User: The target is a stress-response A/B barrel domain-containing protein from Pseudomonadota. What is its site like, and where does my 75-residue minibinder stand?

Target sequence: MFRHIVLTRFKPDVSEAQIAQLYDRLSALIDRHPGARGFLGGRSTSREQMERGFLHGFTIDFDDWTALQAYADDPDHRALSAELVESAIGGRDGLIVLDIEVPGQDDPAKP

Starting binder: LPPLPGLSPEQQAELERLVAEPDPAYEEAVRRDPDLASPYGNPRELYRVLAQYDSPELQREAIEAYLEHRRRVAQ

Computed backbone of the complex, before any changes:
């Protein structure tokens, strides 16, 4: 299983409501992808305050690289990704994207 | 507040003023409609975040958008 992690430096004039709507649309999109689950998005509440401006993040769990690729190639994802980039300070420089291999619970698609 | 290299003297002074004295019109607007809030929070939180940026250009882009947003909300 891979945990897809996106951290975003939003432009200051992008409101929390706009971010929440973007997250709702992402959540709805992954509901249509059988190999994707567990959308969680939110604002940092870290007491360590080491975000370096990346005050928002979301995660999605993918069963494998095939599932991630299917999501990445979805035209609705491409549109949402473009909107995310447009909403970020510095465009793509305002995004940090990580894919972490997670030691899994039982994966029913794998032996 | 230590000066940030991406802010003009006018922007630095406006930020310091907003840190020292909250704008009642802005605060009331956000209290009535929390959906208007910036993810950068209040002016002190904004300063803390901008100090962590690694370029003056990003600082300038952020302060310009933040101050414009606050003016729109306070109307």
């Amino acid at each position: 299983m891979f945990r897809h992690i996106v951290l975003t430096r939003f432009k200051p004039d992008v409101s929390e409501a706009q971010i929440a709507q973007l997250y709702d649309r992402l959540s709805a999109l992954i509901d249509r992808h059988p190999g994707a689950r567990g959308f969680l998005g939110g604002r940092s509440t870290s007491r360590e305050q080491m975000e370096r401006g990346f005050l928002h993040g979301f995660t999605i769990d993918f069963d494998d690289w095939t599932a991630l690729q299917a999501y990445a190639d979805d035209p609705d994802h491409r549109a949402l990704s473009a909107e995310l980039v447009e909403s970020a300070i510095g465009g793509r420089d305002g995004l940090i994207v990580l894919d972490i291999e997670v030691p899994g619970q039982d994966d029913p698609a794998k032996p | 507040l230590p000066p940030l290299p991406g802010l003009s003297p006018e922007q630095q002074a406006e930020l310091e003023r907003l840190v020292a004295e909250p704008d009642p019109a802005y605060e009331e607007a956000v209290r009535r409609d929390p959906d208007l809030a910036s993810p950068y929070g209040n002016p002190r939180e904004l300063y803390r975040v901008l100090a962590q940026y690694d370029s003056p250009e990003l600082q300038r882009e952020a302060i310009e958008a933040y101050l414009e947003h606050r003016r729109r909300v306070a109307q």

Reply: The site is mostly loops, with parts of strands and helices, and mixes nonpolar and charged side chains. Structures and binding effects here are all computed predictions, not measurements. Your starting binder has no reliably modelled placement on the target. It is the first template, meaning the best design so far, from which each mutant is made and against which it is judged.

User: Does Y53→D bring stronger binding than the template's?

Reply: No, predicted binding is about the same. With either residue at this loop position, the binder lacks a dependable pose, so there are no contacts to compare. The template stays.

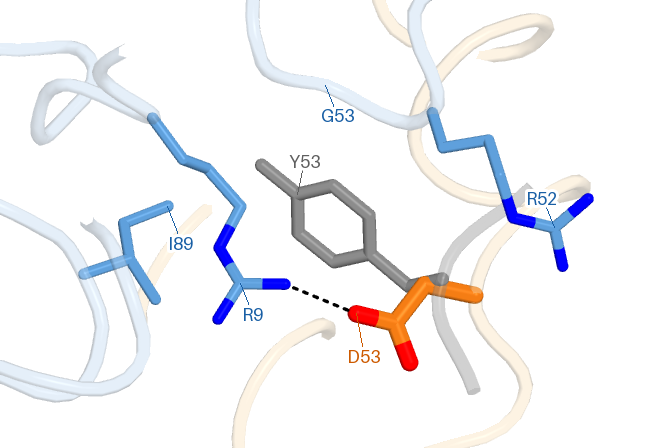
Y53→D with target R9, R52, G53 and I89, showing the old side chain in gray, the new in orange and target residues in blue. The close-ups each come from a single predicted structure, whose polar contacts are dashed; only those that persist from model to model count as bonds in the text.

User: What is the expected effect of L58→Q with A65→I?

Reply: They are expected to enhance binding greatly, and both carry forward. A credible pose appears, with both helix 4 positions at the interface. Binder Q58 hydrogen-bonds to target R9 and the D93 backbone, which a leucine side chain cannot do, and rests against I89. Binder I65 lies along target K11, P12 and D13. Neither swap can take the credit alone.

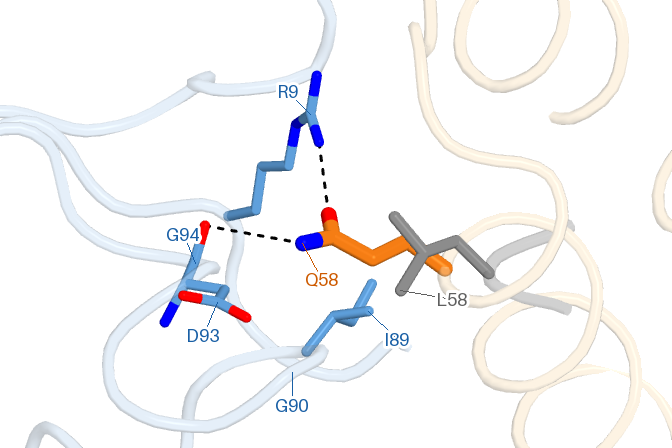
L58→Q with target R9, I89, G90 and D93.

User: Is P39→L likely to harm binding?

Reply: No, it is likely beneficial, and joins the template. In this binder loop, proline touches target V14 and E16. Leucine reaches F10, E16 and I19, keeping the backbone hydrogen bond to target R43. Its longer side chain probably suits that nonpolar patch. Elsewhere, binder R48 gains target Q49, while binder Y40 and Y53 lose some packing.

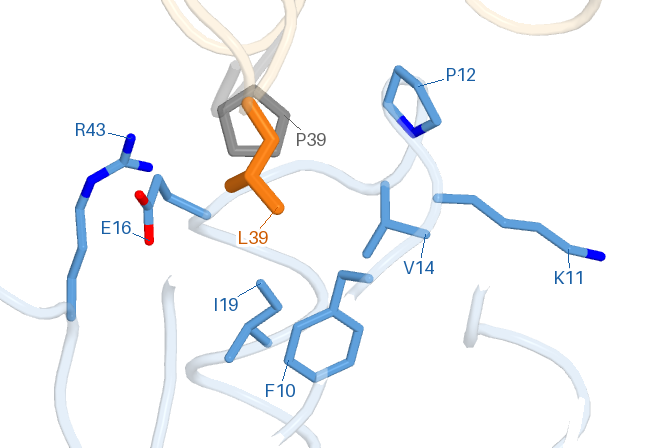
P39→L with target F10, V14, E16, I19 and R43.

User: Does A62→I strengthen binding?

Reply: No, predicted binding weakens sharply, so alanine stays. On helix 4 it only grazes target P12 and I89, whereas isoleucine presses against both. The bulk may displace its neighbors: despite gains elsewhere, binder Y40 and E61 lose their hydrogen bonds to the target backbone at F10 and G90.

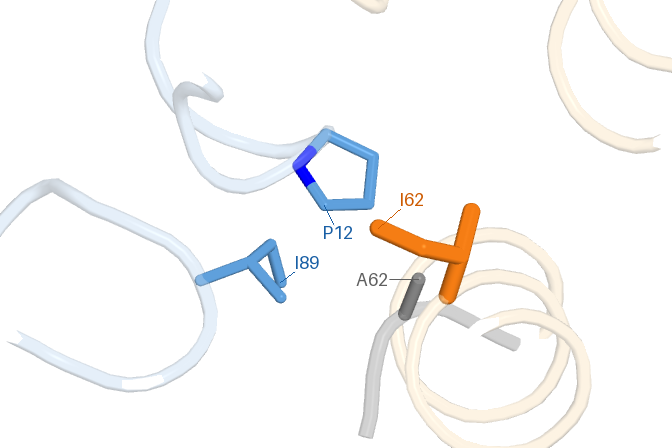
A62→I with target P12 and I89.

User: Briefly, what should V49→I do?

Reply: It is expected to enhance binding and is kept. Valine on helix 3 brushes target G53, and the slightly larger isoleucine also brushes L55. The benefit may be indirect, since binder Y40 regains target L55 and binder D54 forms a salt bridge with target R9.

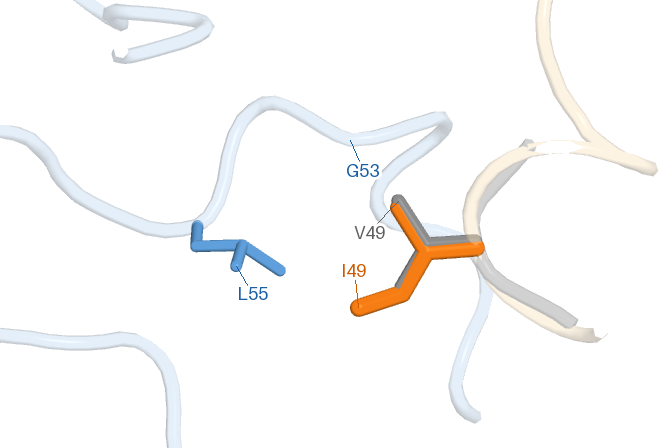
V49→I with target G53 and L55.

User: Is I49→T with Y66→N likely to be harmful?

Reply: No, the pair is likely neutral, and the template is unchanged. Binder T49 loses the light touch on target L55, while N66 on helix 4 meets target P12 as tyrosine does. Binder D35 gains hydrogen bonds to the target and binder S38 loses its own, so effects may cancel.

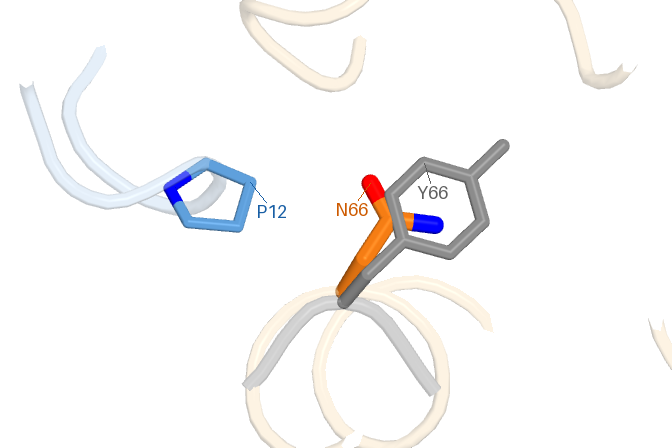
Y66→N with target P12.

User: Does L39→R give stronger binding?

Reply: No, modelled binding is far weaker, and leucine stays. Arginine merely skims target P12, giving up the packing against F10, E16 and I19 and the backbone's hydrogen bonds to P12 and R43. A charged group probably fits poorly where leucine covers nonpolar surface.

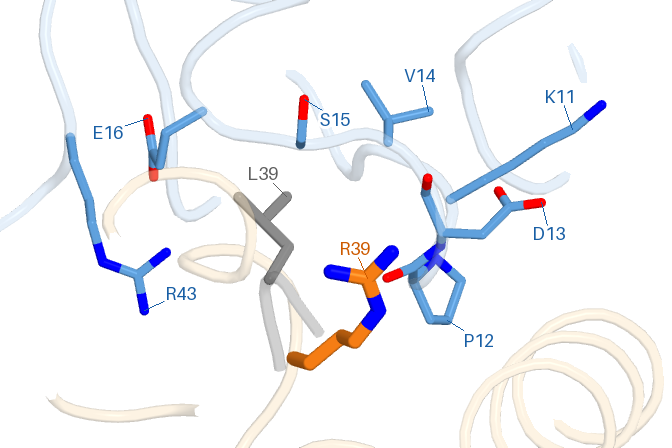
L39→R with target P12, E16 and R43.

User: What effect is expected from Y66→L?

Reply: It is expected to diminish binding greatly and is dropped. Both side chains lie against target P12, so the contacts do not explain the loss.

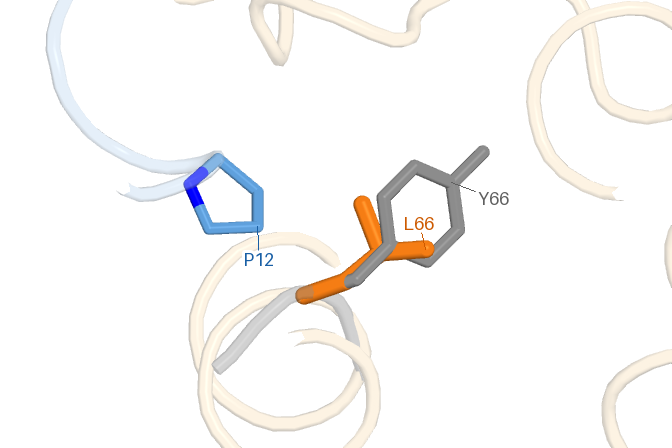
Y66→L with target P12.

User: Is Y66→M likely to hurt?

Reply: Yes, it is predicted to be very harmful, so tyrosine stays. Methionine still touches target P12, and binder A62 now does too. Aromatic rings often stack well on proline, but asparagine is tolerated here alongside I49→T, so the missing ring is an incomplete explanation.

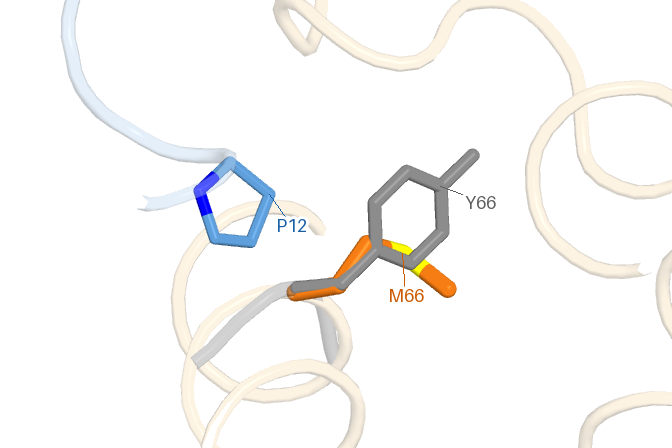
Y66→M with target P12.

User: Does L39→M with E61→Y improve on the template?

Reply: No, predicted binding falls steeply, and neither is kept. Methionine retains leucine's packing partners and adds target L55, but loses the backbone hydrogen bond with P12, while binder Y40 comes off target L55. On helix 4, Y61 still meets target I89 but lacks glutamate's hydrogen bond to the G90 backbone. Either swap, or both, could be responsible.

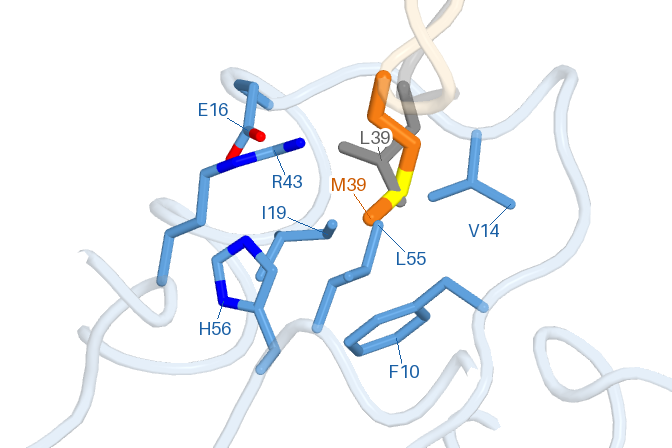
L39→M with target F10, E16, I19, R43 and L55.

User: What is the expectation for Y40→I?

Reply: Binding is expected to diminish greatly, so tyrosine remains. From the binder loop, it hydrogen-bonds to the target's F10 backbone and nestles against P12 and L55. Isoleucine, shorter and without a hydroxyl, loses that bond and hardly reaches either neighbor, which plausibly explains the drop.

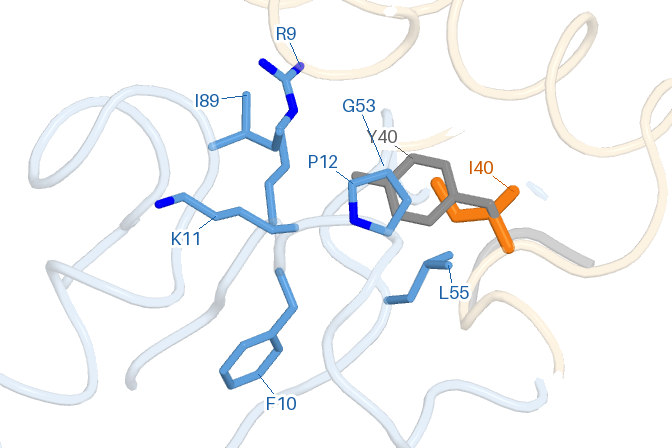
Y40→I with target F10, P12 and L55.

User: Is L46→V likely to damage binding?

Reply: No, it is predicted to help, and enters the template. Neither residue at this helix 3 position touches the target consistently, but binder Y40 gains contact with target K11. The smaller side chain may let the binder settle differently.

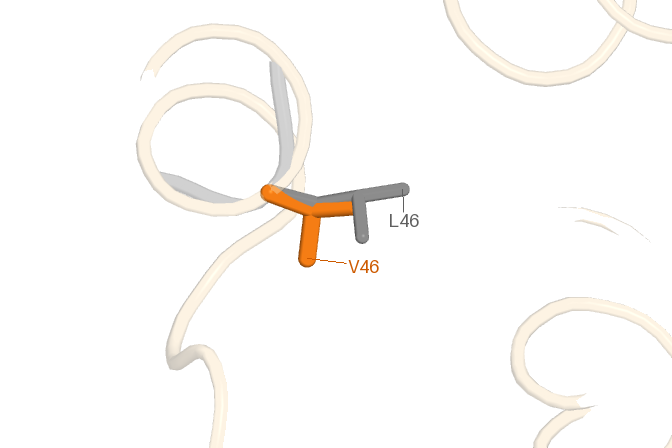
L46→V, with no target residue close enough to draw.

User: Does R48→Y with Q58→K bring stronger binding?

Reply: No, computed binding is much weaker and the pose becomes unreliable, so both are discarded. In the template, R48 on helix 3 leans on target Q49, and binder Q58 engages target R9 and I89. Lysine could be repelled by R9, but the pair hides each swap's share.

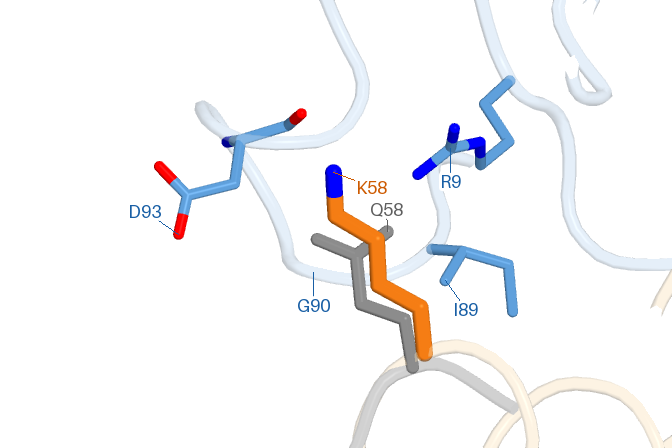
Q58→K, laid onto the template's pose, with target R9, I89, G90 and D93.

User: In short, what should I expect from I65→T?

Reply: It is expected to have essentially no effect, and isoleucine stays. Threonine keeps target P12 and D13 but loses K11, while binder D54 gains a salt bridge with target R52. A smaller, similarly branched side chain seems sufficient.

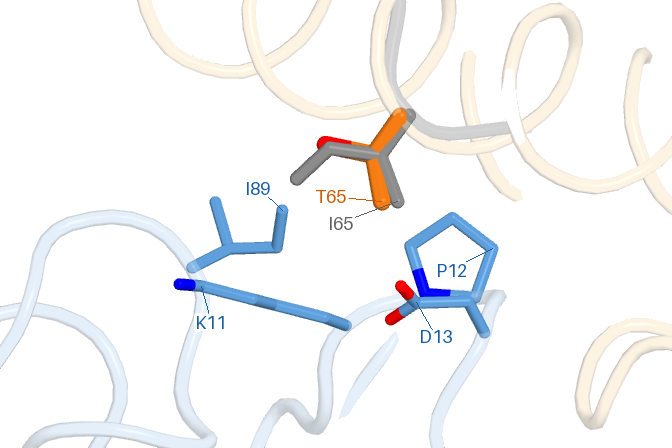
I65→T with target K11, P12 and D13.

User: Is L39→R likely to be harmful now that the template carries V46?

Reply: Yes, a large loss is predicted again, and leucine stays. Arginine now forms a salt bridge with target E16 but sits near the positive R43 and loses the F10 and I19 packing. Binder S38 and Y40 also lose hydrogen bonds to the target backbone. The salt bridge apparently cannot repay those costs.

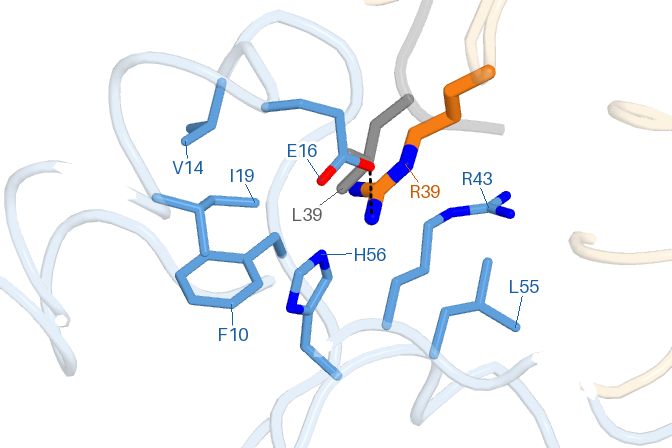
L39→R with target F10, E16, I19 and R43.

User: Does I65→E tighten binding?

Reply: No, predicted binding weakens, and the swap is dropped. Glutamate keeps target K11 and P12 but brings a negative charge beside D13, which isoleucine simply rests against. Since threonine is tolerated, repulsion is a likelier cause than polarity.

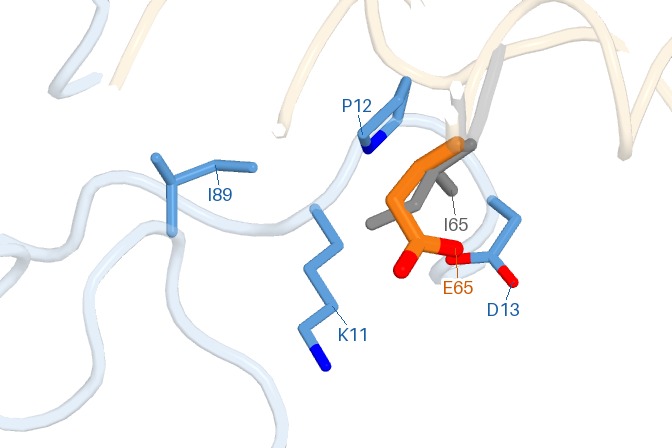
I65→E with target K11, P12 and D13.

User: What is the expected effect of Y53→Q?

Reply: Little or none is expected, so the template holds. Tyrosine lies against target R9 and R52, while glutamine keeps only R9, suggesting that the ring's contact with R52 adds little.

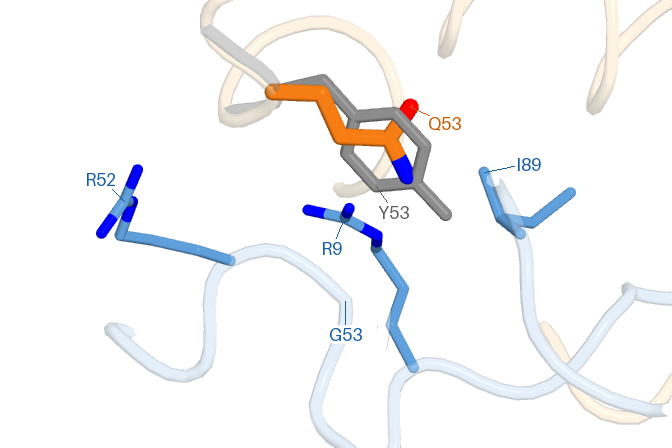
Y53→Q with target R9 and R52.

User: Is D35→W likely to harm binding?

Reply: Yes, it is predicted to be very harmful and is not kept. Aspartate in this binder loop lightly touches target S15 and A17. Tryptophan sits against E16 and A17, while binder Y53 loses target R52. The large ring may shift the binder, though the contacts leave the cause uncertain.

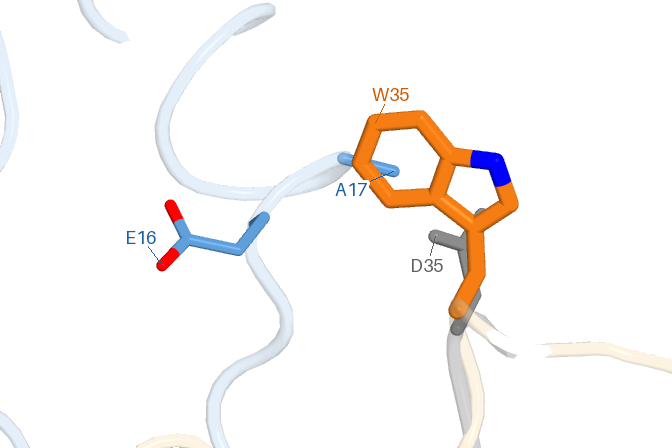
D35→W with target E16 and A17.

User: Which design is best overall?

Reply: It is the template carrying P39→L, L46→V, V49→I, L58→Q and A65→I, with a confidently modelled interface and far better predicted binding than the start.

Final binder: LPPLPGLSPEQQAELERLVAEPDPAYEEAVRRDPDLASLYGNPREVYRILAQYDSPEQQREAIEIYLEHRRRVAQ

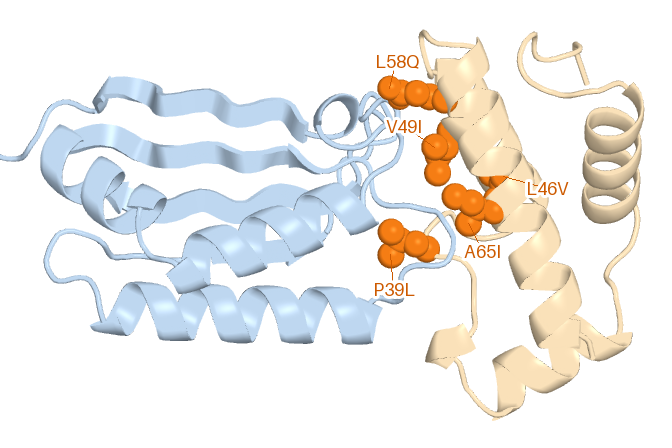
The whole final complex, with the target pale blue, the binder pale orange and side chains that differ from the start as orange spheres.

User: What does this target want from a binder?

Reply: The predictions favor a binder loop that combines nonpolar packing with hydrogen bonds to the target backbone. Leucine at 39 covers target F10 and I19, tyrosine at 40 bonds to the F10 backbone and contacts K11, P12 and L55, and serine at 38 bonds to the P12 backbone.

On helix 4, they favor glutamine at 58 beside target R9, glutamate at 61 near target G90, a small alanine at 62, uncharged isoleucine or threonine at 65, and tyrosine over leucine or methionine at 66. The evidence for 58 and 61 comes only from paired swaps. On helix 3, isoleucine at 49 and valine at 46 help, perhaps indirectly.

They disfavor arginine at binder position 39, isoleucine at 40, negative charge beside target D13, and bulky replacements at binder positions 35 and 62, even when those add contact.